Mutating a minibinder against 3-hydroxyacyl-CoA dehydrogenase

An exposed β-strand offers backbone hydrogen bonds that water can satisfy too, so a protein pairing with it must also suit the greasy and polar side chains nearby. This site on 3-hydroxyacyl-CoA dehydrogenase, an enzyme of fatty acid oxidation, posed that problem for a 75-residue minibinder. All structures and binding outcomes here were predicted by computer, not measured.

Target sequence: MAFVTRQFVRSMSSSSSAEASAKKILVKHVTVIGGGLMGAGIAQLVEVIKTPMTSQKTFESLLDFSRALGKHPVACKDTPGFIVNRLLVPYLMEAVRLCERGEASKEDIDTAMKLGAGYPMGPFELLDYVGLDTTKFILHGWHEMDSKNPLFQPCPSLNKLVAEKNFGKKSGEGFYKYK

Starting binder sequence: DLIEHIVLIPDRERANDLVIQLRLYAEPNPETVEEAVRMAERIVEYMAKQGYRLEEAEMVLEPNSITVILTLRKV

This is the structural model for those sequences.
Amino acid sequence: MAFVTRQFVRSMSSSSSAEASAKKILVKHVTVIGGGLMGAGIAQLVEVIKTPMTSQKTFESLLDFSRALGKHPVACKDTPGFIVNRLLVPYLMEAVRLCERGEASKEDIDTAMKLGAGYPMGPFELLDYVGLDTTKFILHGWHEMDSKNPLFQPCPSLNKLVAEKNFGKKSGEGFYKYK
Amino acid sequence: DLIEHIVLIPDRERANDLVIQLRLYAEPNPETVEEAVRMAERIVEYMAKQGYRLEEAEMVLEPNSITVILTLRKV
Repeated sequence: MAFVTRQFVRSMSSSSSAEASAKKILVKHVTVIGGGLMGAGIAQLVEVIKTPMTSQKTFESLLDFSRALGKHPVACKDTPGFIVNRLLVPYLMEAVRLCERGEASKEDIDTAMKLGAGYPMGPFELLDYVGLDTTKFILHGWHEMDSKNPLFQPCPSLNKLVAEKNFGKKSGEGFYKYK
Repeated sequence: DLIEHIVLIPDRERANDLVIQLRLYAEPNPETVEEAVRMAERIVEYMAKQGYRLEEAEMVLEPNSITVILTLRKV
């Protein structure tokens, strides 16, 4: 079932005396709605973005806010994917490219990263967990921003699986099969 | 979402205006949207103590994220 952003603005308004303020509220919706739940866990990490468009004081206030919530803030400039996604997506794509070249099997790559680098999941397991369609969507957006960046180039085997509707665990099959 | 986490982006600041994007990297669903709304409410409350009023809010859903765009005005 597609998720609907139906009432965020109205929800904010109904929790306060905001009807006068509601005249100024503009709702804009431009996204694709996916289904599924990764779990209800509260994220511990907050990436706080420092941009040239805002003051140091505002940036520091958001760090303080993050700490007041019991989170662990880290700072990053405004760059595609910031820290976590910017490092993980290219890493995952390099794992796919290594396998595409025939240099190692997906199973051995997953084992090597789990045992050799201490990752909780190997890269193919993580791709199937996140969703191949989700990962392709992210990579495509970065490719359109910087089409000559070798880290953002499309991966044929990923595209093939997505075209076959093999999106990973949520669809029953991705790089691996699931029951 | 590869690893669930929150990103705060003070996107634009002018003399009396500040835009903050709250992005929750998680698949959009009723529970994660509610978490994003709750976090947005916490930001608005925090910024009110700093002299800001919420002027506009917008939510954008993508396969890997929920982004709440908060436009604040200094009062």

The binder's first strand paired with target L45, E47 and I49, while its helix lay against target F65 and L69. A script chose the mutations, all in the binder, and applied each set to the best design so far.

Trial 1 was V7->H, which weakened the predicted association relative to the starting design. On the first strand, valine had rested against target E47, I49 and F82. A polar imidazole may suit that largely hydrophobic spot poorly, but the variant could not be placed reliably. Valine stayed.

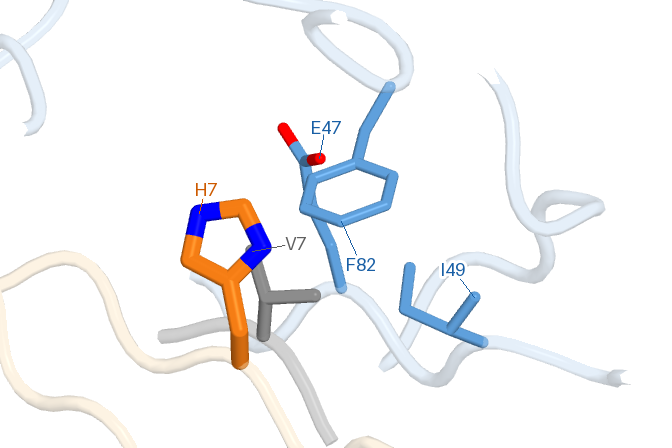
V7->H near target E47, I49 and F82, with the old side chain gray, the new one orange and target residues blue. Only one of the repeated predictions is pictured each time, with dashes for its possible hydrogen bonds; some don't hold up in repeat predictions, and the text doesn't count them.

Trial 2, I3->V, was predicted to bind worse than the starting design. This loop isoleucine had made no persistent contact and the variant's position was uncertain, so the contacts offered no explanation. The mutation was dropped.

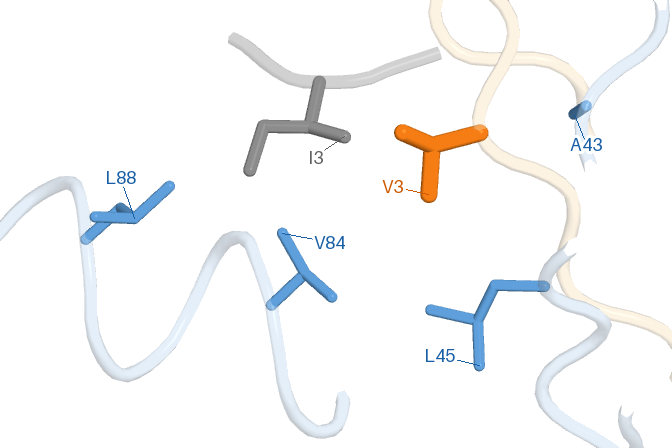
I3->V, overlaid on the earlier pose, near target A43, L45, V84 and L88.

Trial 3 was L18->F, and the computed call was worse. Leucine, on the second strand, had leaned on target T58. A rigid ring might have crowded that spot, though no dependable pose emerged to show it. Leucine was retained.

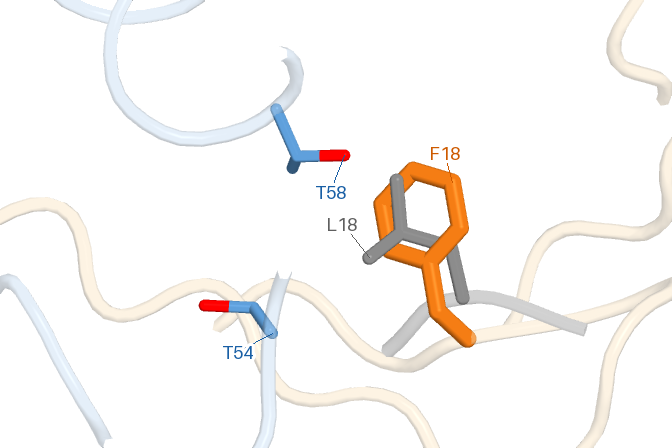
L18->F, overlaid on the earlier pose, near target T54 and T58.

Trial 4 combined E13->Q, L18->T and M59->Y, making the modelled interaction far weaker. E13, on the first strand, had hydrogen-bonded to target S55 and T58, L18 had touched target T58, and third-strand M59 had met target F8. With no trustworthy pose, the loss could not be apportioned, and the starting design stood.

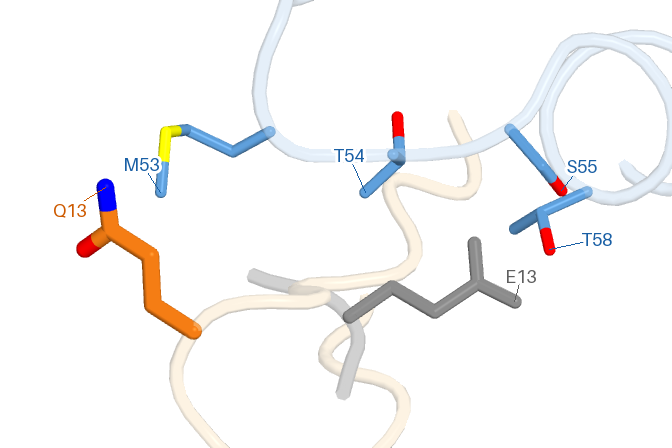
E13->Q, overlaid on the earlier pose, near target M53, T54, S55 and T58.

Trial 5 brought D11->L, I43->L and E55->Q, which strengthened the predicted association. Helix position 43 met target F65 with either side chain, first-strand position 11 only grazed the target, and third-strand position 55 stayed clear. The binder shifted, bringing its I6 against target A43 and K71 while its E13 lost a backbone bond to target M53. No single cause stood out, and all three mutations were carried forward.

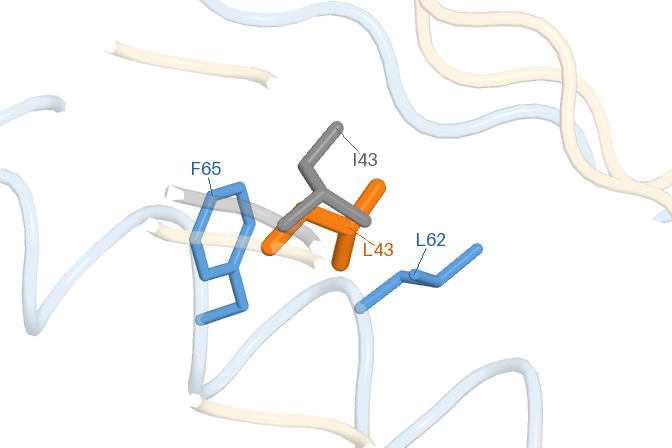
I43->L beside target L62 and F65.

Trial 6, E13->S with E62->F, was expected to bind worse than the best design so far. Serine lost the glutamate's hydrogen bonds to target S55 and T58, plausibly through shorter reach and lack of charge. Third-strand position 62 made no lasting contact either way. Neither mutation was kept.

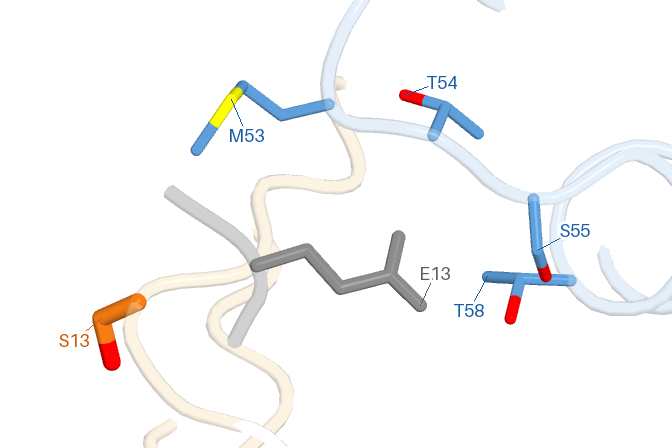
E13->S near target M53, T54, S55 and T58.

Trial 7 was I3->F, and the computed call was better. In the pose reached in trial 5, isoleucine lay on target V84, L88 and L126. Phenylalanine settled on target L88 and V130, and binder N64 reached target I138. Given the earlier result with valine, this hydrophobic patch seemed to favor a larger side chain. F3 was adopted.

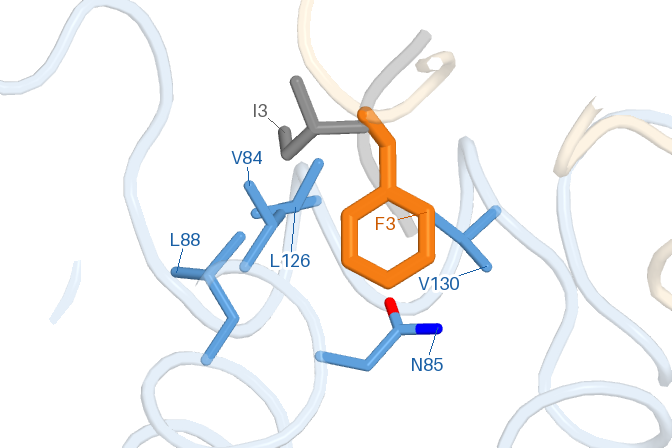
I3->F among target V84, N85, L88, L126 and V130.

Trial 8 combined P10->S, P28->Y and L43->I, making the predicted interaction far weaker. First-strand proline had touched target T54 and L62 and made a backbone hydrogen bond to target T51, whereas serine kept only T54. Loop Y28 brushed target T5, and I43 still met target F65. Losing proline's rigid, nonpolar ring may have mattered, but was not tested alone. The set was discarded.

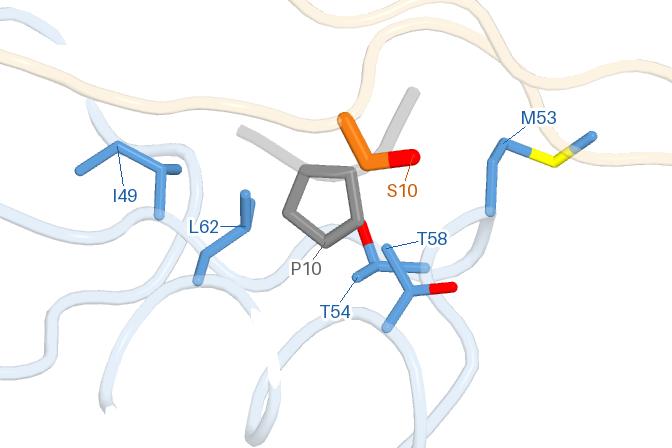
P10->S near target I49, M53, T54, T58 and L62.

Trial 9 was H5->L, which weakened the modelled association. Both residues lay against target L45, E47 and V84, but the shifted binder lost the contacts of its I6 with target A43 and K71 and its M39 with target L69. Histidine, which had hydrogen-bonded to target E47 in the starting design, may better suit a strand position beside a carboxylate. It stayed.

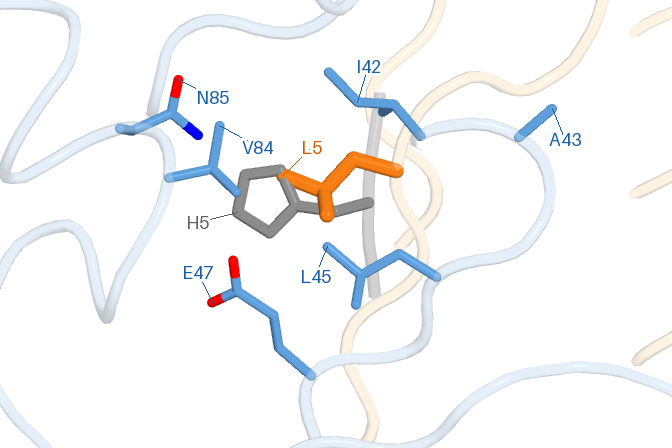
H5->L near target L45, E47 and V84.

Trial 10, E31->Y with L61->Y, was predicted to bind about the same as the best design so far. Helix position 31 traded target M38 for G36, and third-strand Y61 just reached target T5. Binder R53 gained a salt bridge to target E19, while binder M59 left target F8. These exchanges may have cancelled, and the pair was not kept.

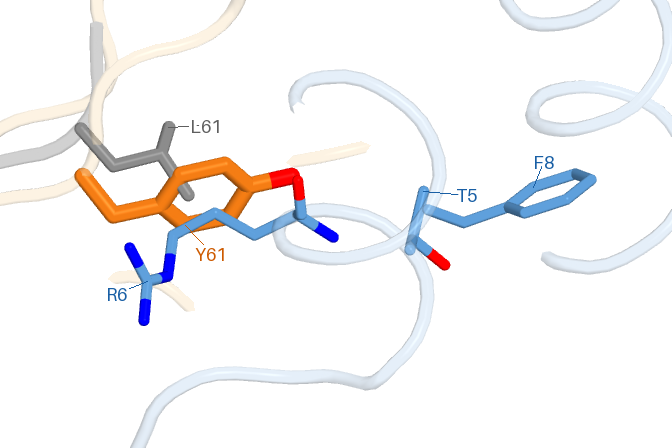
L61->Y near target T5, R6 and F8.

Trial 11 was L2->Y, E4->L and L70->N, and the computed call was worse. In the N-terminal loop, position 2 gave up target P120 for a glancing touch on Y129, although L4 now rested on target A43. Fourth-strand position 70 stayed off the interface, where a polar residue could have disturbed the binder's own packing. All three were dropped.

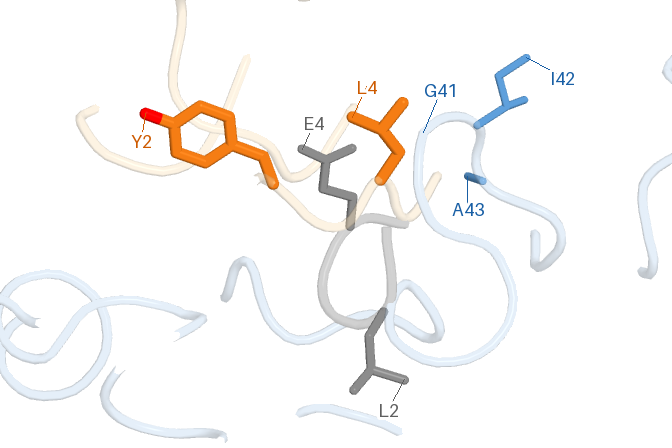
L2->Y and E4->L near target G41, I42 and A43, with the old binder overlaid on the new pose.

Trial 12 paired I6->E with L70->E, making the predicted interaction far weaker. E6 kept the backbone pairing with target L45 and E47 and formed a salt bridge to target K71, but lost target A43. Position 70 again made no lasting contact. A charge beside target V46, or within the binder's fold, may have cost more than the salt bridge returned. Neither was kept.

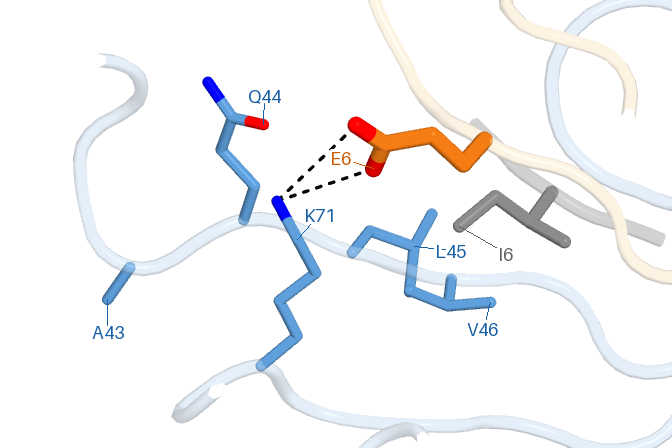
I6->E near target A43, L45, V46 and K71.

Trial 13 was E4->P with P30->E, which weakened the computed association. P4 settled on target I42, where glutamate had only skimmed target G41 and A43. Helix position 30 loosened its hold on target V32, and binder Q50 lost its hydrogen bond to target S61. The two effects could not be separated, and the pair was set aside.

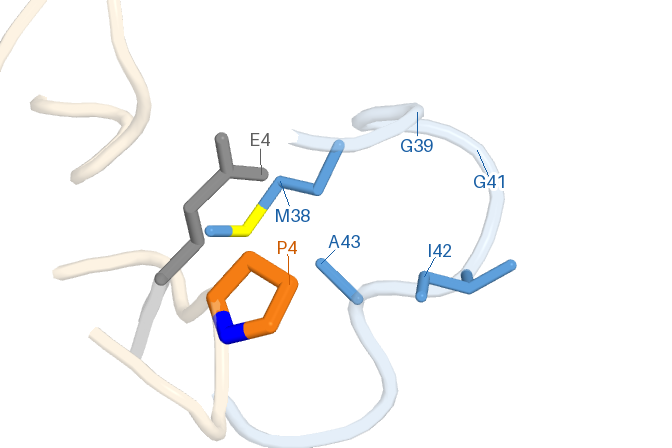
E4->P near target G41, I42 and A43.

Trial 14, L2->I with E13->R, was expected to bind far worse than the best design so far. Position 2 lost target P120, and arginine kept none of the glutamate's hydrogen bonds to target S55 and T58. Those backbone and hydroxyl groups can donate to a carboxylate, a role arginine cannot fill, though both mutations may have contributed. Both were dropped.

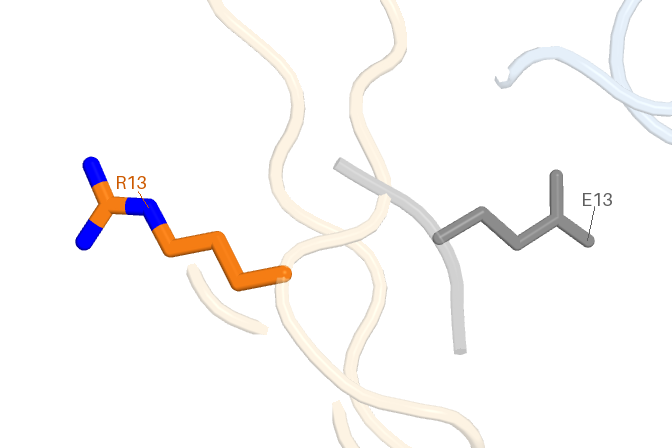
E13->R, with the old binder overlaid on the new pose and no target residue near enough to draw.

Trial 15 was Y25->M, P30->E and E31->R, and the computed call was about even. Second-strand position 25 remained marginal, near target N85, while helix positions 30 and 31 let go of target V32 and M38. Those contacts seemed dispensable in this combination. The best design so far was unchanged.

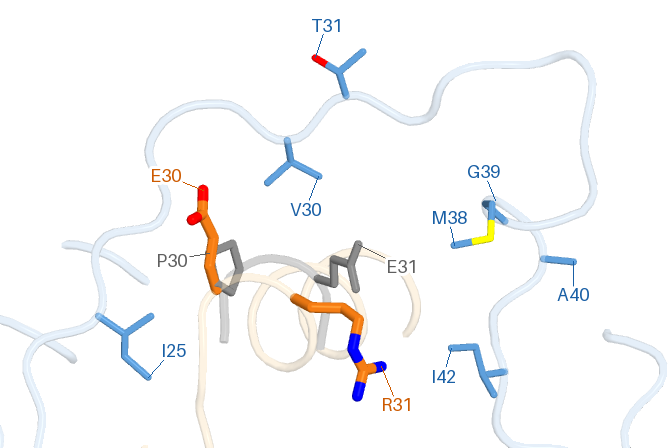
P30->E and E31->R near target V30, T31 and M38.

Trial 16 combined I6->F, L8->G and L61->D, making the modelled interaction far weaker. F6 lost the backbone pairing with target L45 and E47. G8 kept a backbone bond to target I49 but had no side chain to cover target V46, L62 and F65. D61 only brushed the target's N-terminus. Disruption of the paired strand was the likeliest cause, and the set was discarded.

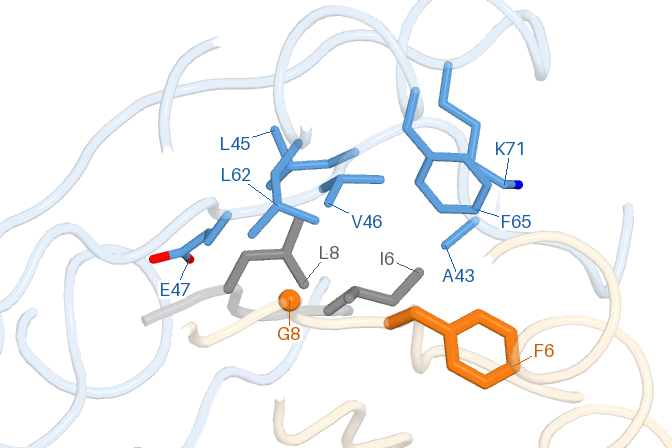
L8->G and I6->F near target L45, V46, E47, L62 and F65.

Trial 17 was I9->Y with E27->R, which strengthened the predicted association. First-strand tyrosine kept the isoleucine's contacts with target I49 and F82, reached target T51 and hydrogen-bonded to target D78, suiting a greasy patch with a polar rim. Loop position 27 exchanged a salt bridge to target K170 for a hydrogen bond to the backbone of target Y129. Binder E35 also gained a salt bridge to target K71. Either mutation could have helped, and both were carried forward.

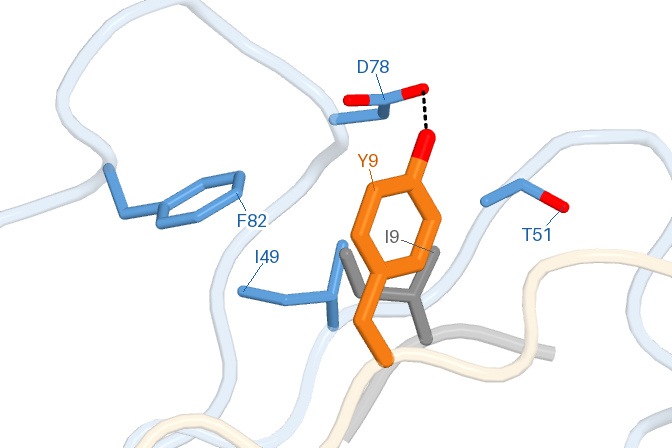
I9->Y among target I49, T51, D78 and F82.

Trial 18, L2->P with E4->P, was predicted to bind better than the best design so far. P2 added target M121 and Y129 to the existing P120 contact, P4 rested on target I42 and A43, and binder F3 reached target P120. The prolines may have stiffened the loop in a fitting shape, but E4->P had also been in a losing pair, so any benefit from it appeared to depend on context. Both were kept.

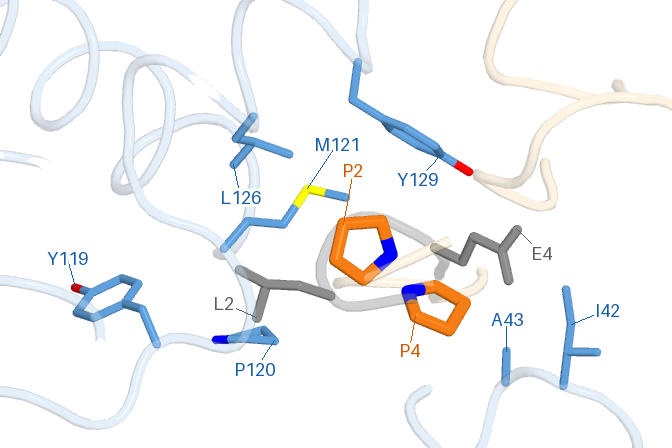
L2->P and E4->P near target I42, A43, P120, M121 and Y129.

That design was the overall best, with a confidently modelled interface and far better predicted binding than the start. It carried L2->P, I3->F, E4->P, I9->Y, D11->L, E27->R, I43->L and E55->Q.

Final binder sequence: DPFPHIVLYPLRERANDLVIQLRLYARPNPETVEEAVRMAERLVEYMAKQGYRLQEAEMVLEPNSITVILTLRKV

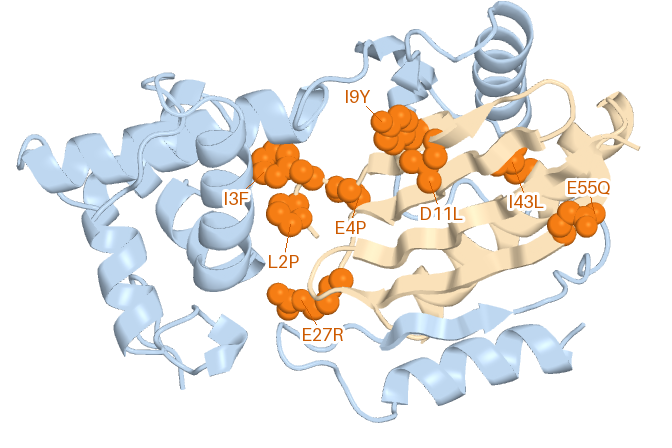
The final complex, with the target pale blue, the binder pale orange and side chains differing from the start as orange spheres.

For this target, the predictions favored an intact binder strand paired with target L45, E47 and I49. That strand did best with histidine at position 5, aliphatic side chains at 6 to 8, tyrosine at 9 reaching target D78, proline at 10, and glutamate at 13 accepting hydrogen bonds from target S55 and T58. They also favored phenylalanine at 3 by target L88, flanked by prolines, and leucine at 18 over target T58. The best design covered target F65 with helix residues M39, L43 and Y46, and its R27 bonded to the backbone of target Y129. The predictions argued against shrinking position 3, replacing H5, V7 or L18 as tried, and, less certainly because those mutations came in groups, replacing E13, stripping the side chain from 8, or putting charge or a ring at 6 or polar residues at 70.